# Swaps in an antibody Fv against a helix-turn-helix protein

The target was a helix-turn-helix domain-containing protein from the Terrabacteria group.

Target sequence (residues unprefixed below): MTQAPSSSEELLQVLNALASPHRLRIIAALAGSRVYVSQLARQLQMNRPLLYMHLQRLEAAGLVTGTLETTRDGSSVKYFELVPFVLSLTPEAITEAMRSPQSEQVETGGAGTGGPQSGGSGEDKS

Starting Fv (heavy chain H: and light chain L:, each numbered sequentially): VH: QVQLVQSGAEVKKPGASVKVSCKASGYTFTIFVMHWVRQAPGQGLEWMGRIDPENGFKKYAPRLQDRVTMTRDTSTSTVYMELSSLRSEDTAVYYCARQALGEIFDYWGQGTTVTVSS VL: DVVMTQSPLSLPVTLGQPASISCKSSQSLVLTNGSSSLHWFQQRPGQSPRRLIAKVSNRSSGVPDRFSGSGSGTDFTLKISRVEAEDVGVYYCMQLVQGPATFGQGTRLEIK

Backbone model:
């Protein structure tokens, strides 16, 4: 079960993670099944260092998750799969994200708003 | 060799703040997300939040979000956790833990004991 | 928040005997493609926690094969086939895919 972003930082993190053609292609490649990194690299024609960098950005945003398997000979292989998510991006959703207490600590392009937000504090959201 | 080295033990009075540091070495600091987890005496583990050192984006546990601040300094490969308005229930060992690609919390700091007493 | 419930909370075991620890989540931990995002950690006395098993059954490097994990959805189990003295400590299950990361209460394993 996924949650809508509850703060401007959470919203920005997800939007930042999705703002790459490479990362959108990775998400699309994972839509049907988990995929080993070697296969993902071949499907996307992406070298492994570049692929790992994009996977790290997606995992840090909570959109994918990786699993490290140790083979019988002691070597390691890694596969990735999607974390279920739904993003509904509307002016109302943006307005709500800007009301969260965590949003008021952001120094990014969202401008220096201050003060605590009521209403969203203490609820079980992520 | 990956290491996470935390600052030393602290004794604080209720109402004060504490700032715990976690210095990372042995890997490219900005690649992996850093988490903070605490453990009150005789209790289990409680997740406090995380910071992405690449961009400074944070997510805090809802119970702590009004009192916790996480920051990083990329020039020293160090993350910080600051907890304000301390209460006796904040007495705990505070750990930093790395989120590796595909391996959650693969390395932990040694822990920092924070004691809040009147 | 997803509640993680472990049982038993205290587990005295005779050396060489098997041990089994249950973990139940209040919500499904199943990912898009059917696997479950449940992890196990061990904390030996006086030490930081260390990861034992990722994603139900994937042992971390250096973890003996006497440790195994199983389960899916909401019900998970950690097994130790033959308990050794070094296995004394507290064991935690954990999830981080649903809301804030949450841990089980811990299971204290002791040698009888």
């Amino acid at each position: 079960m996924t949650q809508a972003p509850s703060s401007s930082e959470e919203l920005l993190q997800v939007l930042n993670a999705l703002a790459s053609p490479h990362r959108l292609r990775i998400i699309a490649a994972l839509a049907g099944s988990r995929v080993y990194v070697s296969q993902l690299a071949r499907q996307l024609q992406m070298n492994r260092p570049l692929l790992y960098m994009h996977l790290q950005r997606l995992e840090a945003a909570g959109l994918v998750t990786g699993t490290l398997e140790t083979t019988r000979d002691g070597s390691s292989v890694k596969y990735f799969e999607l974390v279920p998510f739904v993003l509904s991006l509307t002016p109302e959703a943006i307005t709500e994200a800007m009301r969260s207490p965590q949003s008021e600590q952001v120094e990014t392009g969202g401008a220096g708003t201050g003060g605590p937000q009521s209403g969203g504090s203490g609820e079980d959201k992520s | 060799q990956v290491q996470l080295v935390q600052s030393g033990a602290e004794v604080k009075k209720p109402g004060a703040s504490v700032k715990v540091s976690c210095k990372a070495s042995g890997y490219t600091f900005t690649i992996f997300v850093m988490h903070w987890v605490r453990q009150a005496p005789g209790q289990g583990l409680e997740w406090m939040g995380r910071i992405d050192p690449e961009n400074g984006f944070k997510k805090y546990a809802p119970r702590l979000q009004d009192r916790v601040t996480m920051t990083r300094d990329t020039s020293t490969s160090t993350v910080y956790m600051e907890l304000s308005s301390l209460r006796s229930e904040d007495t705990a060992v505070y750990y930093c833990a790395r989120q590796a690609l595909g391996e959650i919390f693969d390395y932990w700091g040694q822990g920092t004991t924070v004691t809040v007493s009147s | 928040d997803v509640v993680m419930t472990q049982s038993p909370l205290s587990l005295p075991v005779t050396l060489g005997q098997p041990a089994s620890i249950s973990c139940k989540s209040s919500q499904s931990l199943v990912l898009t493609n059917g696997s479950s995002s449940l992890h196990w950690f061990q904390q030996r006395p006086g030490q930081s926690p260390r990861r034992l098993i990722a994603k139900v059954s994937n042992r971390s490097s250096g973890v003996p094969d006497r440790f195994s994990g199983s389960g899916s959805g909401t019900d998970f189990t950690l097994k130790i086939s033959r308990v050794e003295a070094e296995d004394v400590g507290v064991y935690y299950c954990m999830q981080l895919v649903q809301g804030p990361a949450t841990f089980g209460q811990g299971t204290r394993l002791e040698i009888k």

All structures and binding effects here came from computation, not from measurement.

## L:Leu96→His and L:Gln98→Arg

This pair of CDR-L3 swaps seemed to help predicted binding greatly, and the variant became the baseline. The contacts did little to explain why. Neither leucine nor histidine at L:96 touched the target steadily. L:Gln98 had only grazed Thr2, and L:Arg98 only grazed Met1 and Pro84. An indirect effect on loop shape was possible, but neither swap could be credited alone.

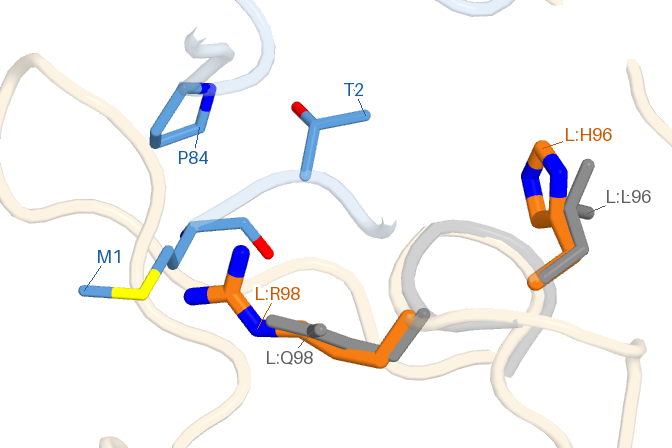
L:Gln98→Arg and L:Leu96→His with target Met1, Thr2 and Pro84, showing old side chains in gray, new ones in orange and target residues in blue. In every panel, a dashed line is a polar contact in that particular model; the text follows the consensus of the predictions, so the two can differ.

## H:Phe57→Asn, H:Lys59→Tyr, L:Asn33→His and L:Lys55→Leu

The Fv bearing these swaps was predicted to engage the target far less tightly than the baseline, which stayed. No reliable pose emerged, so only the old contacts offered clues. H:Phe57 had rested against helical Glu9, Leu12 and Gln13, H:Lys59 against Glu10, and L:Asn33 against target Ser33. L:Lys55 had hydrogen-bonded to Thr65, Thr67 and the Gly66 backbone, which a leucine side chain cannot do.

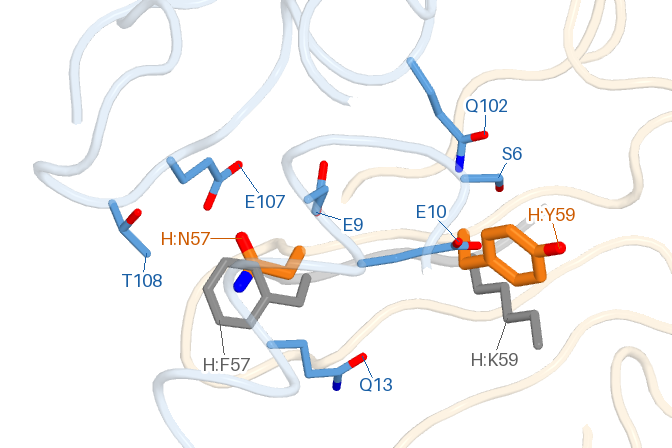
H:Phe57→Asn and H:Lys59→Tyr, laid onto the baseline pose with target Glu9, Glu10 and Gln13.

## L:Asn33→Ser

When this CDR-L1 swap was introduced, the modelled complex was tighter, and it became the baseline. Serine kept the contact with target Ser33 and added packing and a hydrogen bond with Glu81. The shorter side chain probably placed its hydroxyl well for that carboxylate, outweighing the loss of a hydrogen bond from L:Thr32 to the Leu82 backbone.

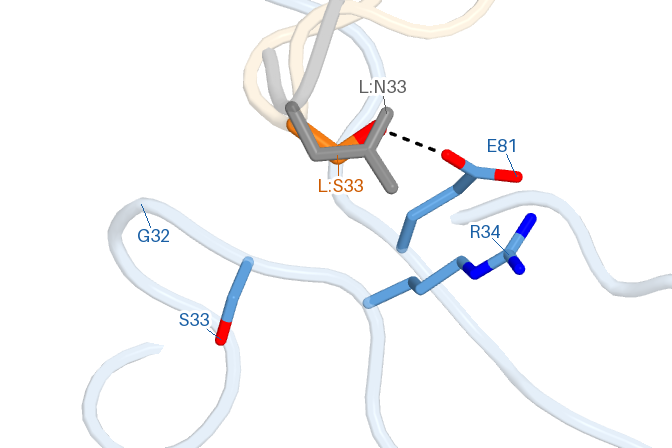
L:Asn33→Ser with target Gly32, Ser33, Arg34 and Glu81.

## H:Ile31→Asp, H:Phe32→Ala, H:Glu54→Tyr and H:Gln99→Tyr

The predicted affinity conferred by these swaps exceeded the baseline's, and all four were carried forward. In CDR-H3, H:Gln99 had only brushed Glu59, whereas tyrosine lay against it and hydrogen-bonded to both Glu59 and Thr65. In CDR-H2, H:Tyr54 leaned on Arg57 as the glutamate had.

The CDR-H1 swaps gave up a backbone hydrogen bond and packing with Gln56, and in the shifted pose H:Glu103 lost its salt bridge to Lys78. The gain belonged to the set as a whole.

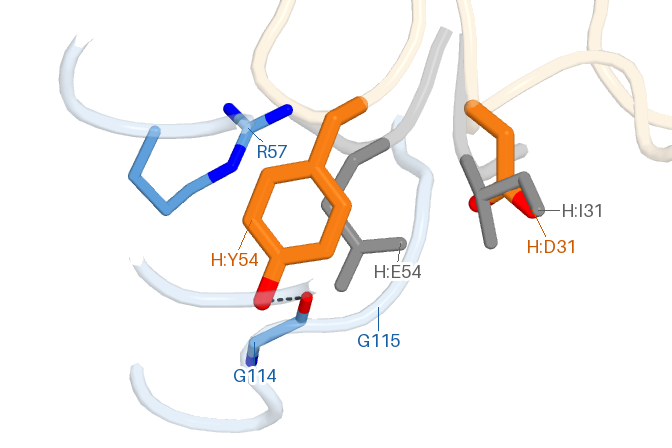
H:Glu54→Tyr and H:Ile31→Asp with target Arg57, Gly114 and Gly115.

## H:Ala100→Asn, L:Leu31→Val, L:Ser33→Thr and L:Arg98→Gln

This combination appeared to hurt computed binding badly and was dropped. L:Leu31 had spanned Thr65, Glu81 and Val83, but valine reached only Val83. L:Thr33 held none of serine's contacts, including the Glu81 hydrogen bond. L:Gln98 had no steady partner, and H:Asn100 merely skimmed Lys78.

The pose moved, separating H:Val33 from Ala60 and breaking the hydrogen bonds of H:Tyr99 to Thr65 and L:Thr32 to Leu82. New links from L:Thr32 to Glu81 and H:Glu103 to Lys78 did not compensate. The two new β-branched residues may have fitted CDR-L1 poorly, though neither was tested alone.

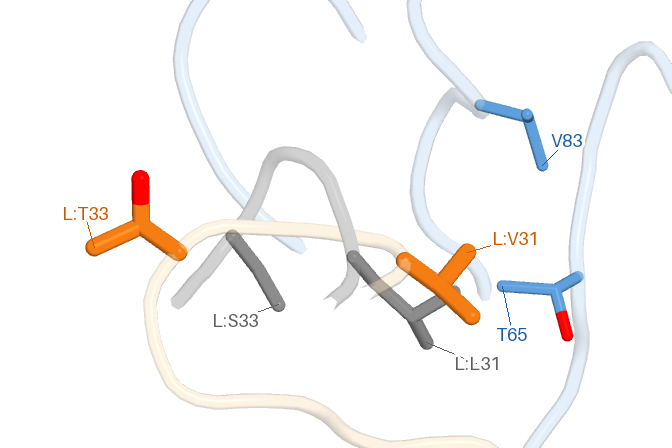
L:Leu31→Val and L:Ser33→Thr with target Thr65 and Val83, the old binder laid onto the new pose.

## H:Tyr99→Gln

With this reversion, the binder was predicted to engage the target about as tightly as the baseline, so tyrosine stayed. Glutamine lost the hydrogen bonds to Glu59 and Thr65 and hardly reached Glu59. However convincing those bonds looked, they apparently were not needed to sustain the gain from the four heavy-chain swaps.

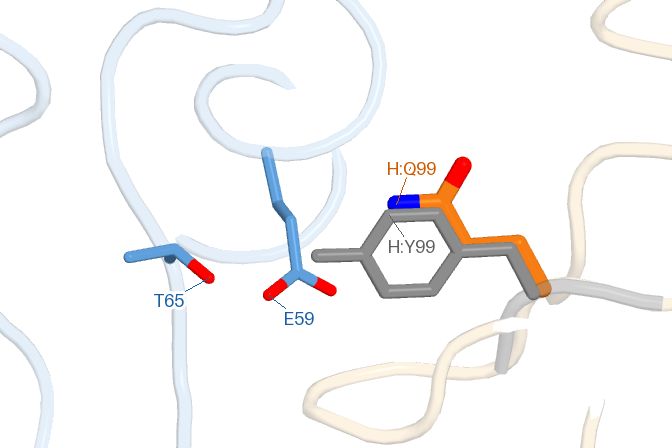
H:Tyr99→Gln with target Glu59 and Thr65.

## H:Lys59→Asn and H:Tyr99→Gln

Once both swaps were in, the modelled complex was weaker, and the baseline stood. H:Lys59 had lain against Glu10, while asparagine hydrogen-bonded to Gln13 instead. The pose shifted, H:Arg50 lost its own bond to Gln13, and H:Gln99 again only brushed Glu59.

Because the reversion alone had mattered little, H:Lys59→Asn was the likelier cause. A long, positive side chain plausibly suited this acidic stretch of helix better than a short amide competing for Gln13.

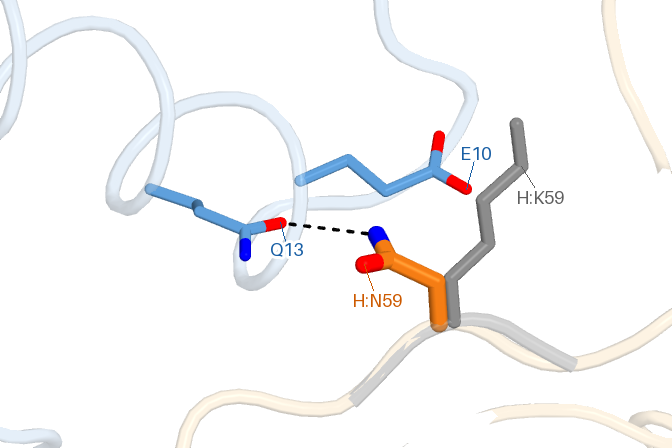
H:Lys59→Asn with target Glu10 and Gln13.

## H:Glu103→Ala

The computed affinity with this swap roughly equalled the baseline's, and it was not kept. Alanine gave up this CDR-H3 position's contact with Leu68. Elsewhere, H:Tyr99 lost its bond to Thr65 and H:Thr71 met Asp124. Neither the negative charge nor the Leu68 contact looked essential.

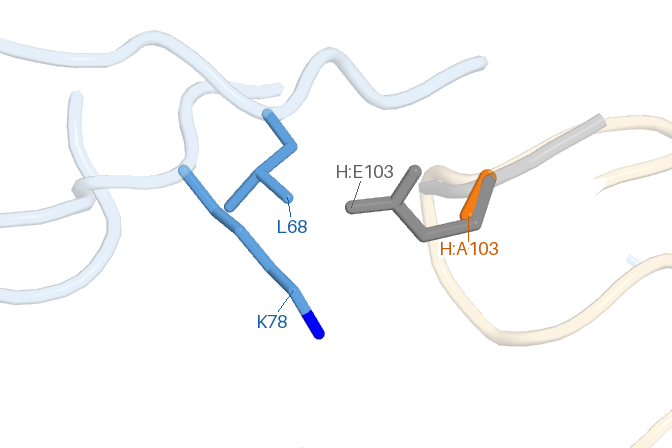
H:Glu103→Ala with target Leu68 and Lys78.

## H:Glu103→Gln

This swap seemed not to matter for predicted binding, and the baseline was unchanged. Glutamine, similar in size but neutral, still rested on Leu68 despite a shift in pose. That fitted the alanine result, and the baseline glutamate had already lost its salt bridge to Lys78.

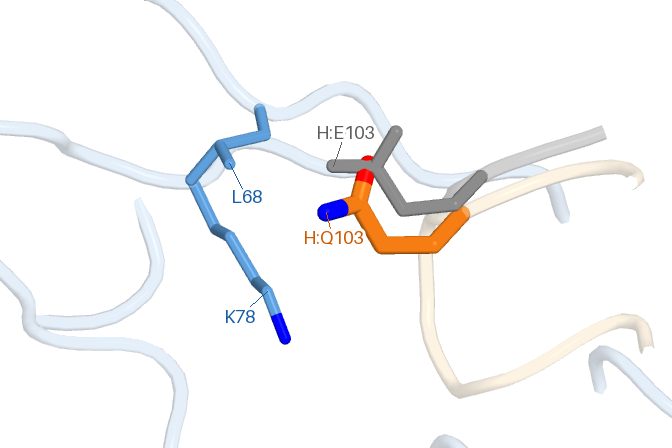
H:Glu103→Gln with target Leu68 and Lys78.

## H:Tyr54→Asp, H:Glu103→Gln, L:Ser37→Asp and L:Arg98→His

The variant carrying these swaps was predicted to hold the target less tightly than the baseline and was set aside. The pose moved, and H:Asp54 formed a salt bridge with Arg57 in place of the ring's packing. H:Gln103 stayed on Leu68, L:37 had no steady contact before or after, and L:His98 lost arginine's faint touches on Thr2 and Pro84.

H:Glu103→Gln had been harmless alone, so suspicion fell on the other three. A new salt bridge was no guarantee of improvement, perhaps because charged groups pay a price for shedding water.

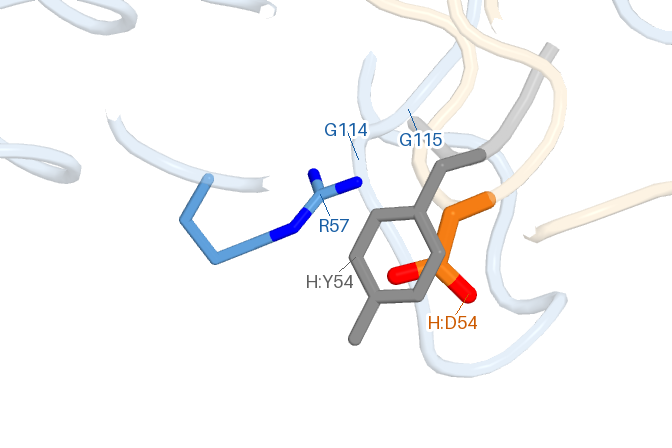
H:Tyr54→Asp with target Arg57, Gly114 and Gly115.

## H:Glu103→Gln and L:Thr32→Ser

When this pair was introduced, the complex was about as tight in the prediction, and neither swap was adopted. H:Gln103 again touched Leu68. Like threonine, L:Ser32 sat against Leu82 and shared a backbone-to-backbone hydrogen bond with it. That bond uses no side-chain atoms, which probably made threonine's methyl dispensable.

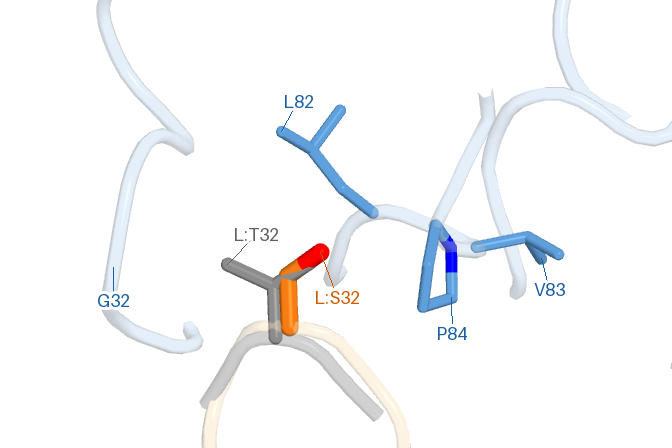
L:Thr32→Ser with target Gly32, Leu82, Val83 and Pro84.

## H:Leu101→Tyr

The expected affinity with this CDR-H3 swap trailed the baseline's, so leucine remained. It had nestled among Tyr52, Leu55, Gln56 and Glu59 on a helix and Phe80 on a strand. Tyrosine kept the backbone hydrogen bond to Lys78 but packed only against Gln56. Its long, rigid ring and polar tip probably could not settle into that partly hydrophobic pocket.

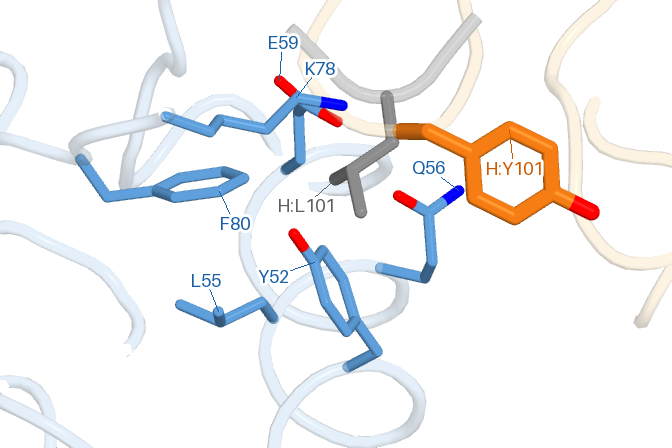
H:Leu101→Tyr with target Tyr52, Leu55, Gln56, Glu59, Lys78 and Phe80.

## H:Tyr54→Phe

Removing this hydroxyl appeared to make no real difference to modelled binding, and tyrosine was retained. The pose shifted, but phenylalanine lay against Arg57 just as tyrosine had. Aromatic faces pair well with arginine, so the ring alone was probably enough for this contact.

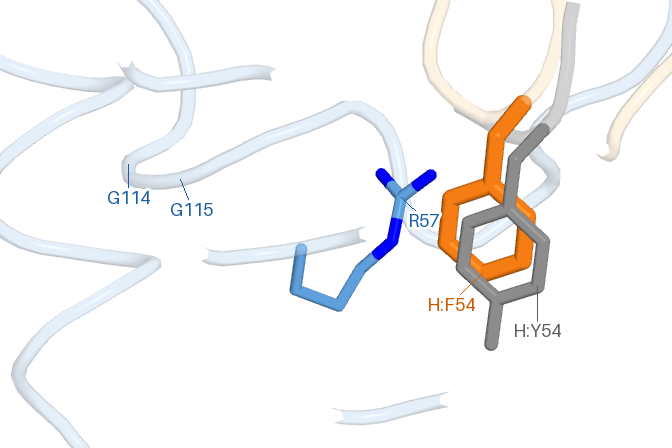
H:Tyr54→Phe with target Arg57, Gly114 and Gly115.

## H:Tyr99→Trp

The tryptophan variant was computed to bind about as tightly as the baseline and did not replace it. In a shifted pose, the larger ring only grazed Glu59 and made neither of tyrosine's hydrogen bonds. Together with the glutamine result, this suggested a tolerant position.

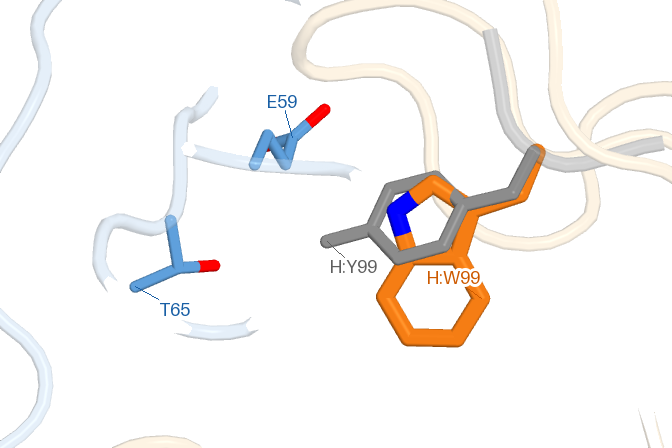
H:Tyr99→Trp with target Glu59 and Thr65.

## H:Thr30→Ile, H:Arg50→Leu, H:Pro53→Ser and H:Phe57→His

With these swaps in place, the predicted complex was far weaker, and the variant was discarded. It could not be placed reliably on the target, so its contacts were unknown. H:Arg50 had hydrogen-bonded to Gln13 and the Ala60 backbone, and H:Phe57 had covered Glu9, Leu12, Gln13 and Asn16.

Leucine lacks arginine's donors and histidine is smaller and more polar than phenylalanine, making those swaps the natural suspects. H:Thr30 had only skimmed Arg57, and H:Pro53 had no steady contact, though it may have braced CDR-H2.

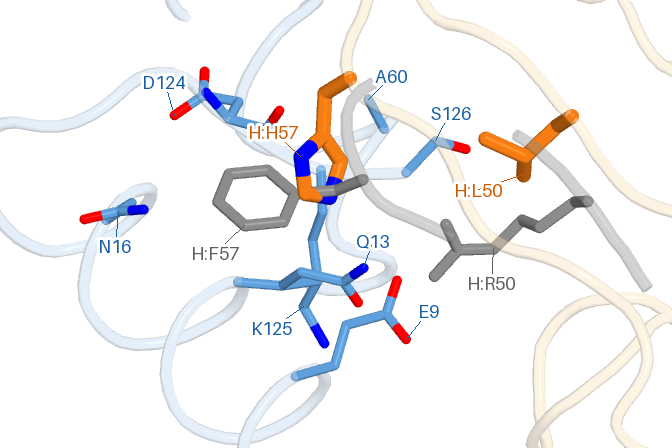
H:Phe57→His and H:Arg50→Leu with target Glu9, Gln13, Asn16 and Ala60.

## The resulting Fv and what the target wants

The best design was the baseline established by the fourth variant, with predicted binding far better than the start's. It carried H:Ile31→Asp, H:Phe32→Ala, H:Glu54→Tyr, H:Gln99→Tyr, L:Asn33→Ser, L:Leu96→His and L:Gln98→Arg.

Final sequence: VH: QVQLVQSGAEVKKPGASVKVSCKASGYTFTDAVMHWVRQAPGQGLEWMGRIDPYNGFKKYAPRLQDRVTMTRDTSTSTVYMELSSLRSEDTAVYYCARYALGEIFDYWGQGTTVTVSS VL: DVVMTQSPLSLPVTLGQPASISCKSSQSLVLTSGSSSLHWFQQRPGQSPRRLIAKVSNRSSGVPDRFSGSGSGTDFTLKISRVEAEDVGVYYCMQHVRGPATFGQGTRLEIK

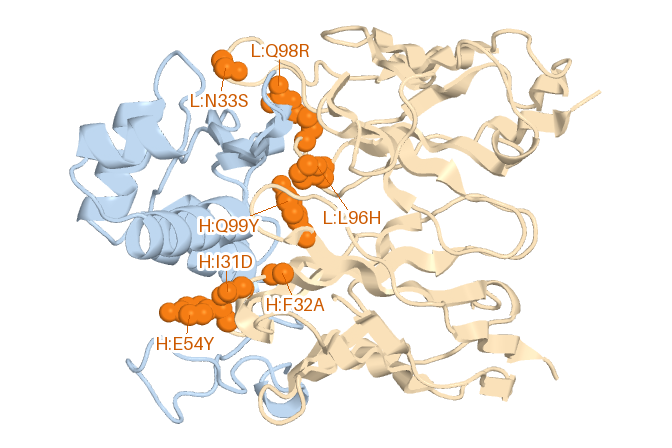
The whole final complex, with the target pale blue, the binder pale orange and side chains that differ from the start as orange spheres.

The predictions most directly favored leucine at H:101, in the pocket by Leu55 and Phe80, and a small hydrogen-bonding serine at L:33, beside Glu81. On evidence from grouped swaps, they also favored H:Arg50, aromatic H:Phe57 and positive H:Lys59 along the Glu9–Asn16 helix, with L:Leu31 reaching across Thr65, Glu81 and Val83, and L:Lys55 donating hydrogen bonds to the Thr65–Thr67 strand. L:His96 and L:Arg98 were favored as a pair, for reasons the contacts left unclear.

Either tyrosine or phenylalanine served at H:54, and H:99, H:103 and L:32 tolerated the alternatives tried. The predictions argued against a bulky ring at H:101 and against combinations that stripped packing or hydrogen-bond donors from CDR-H2, CDR-L1 and CDR-L2.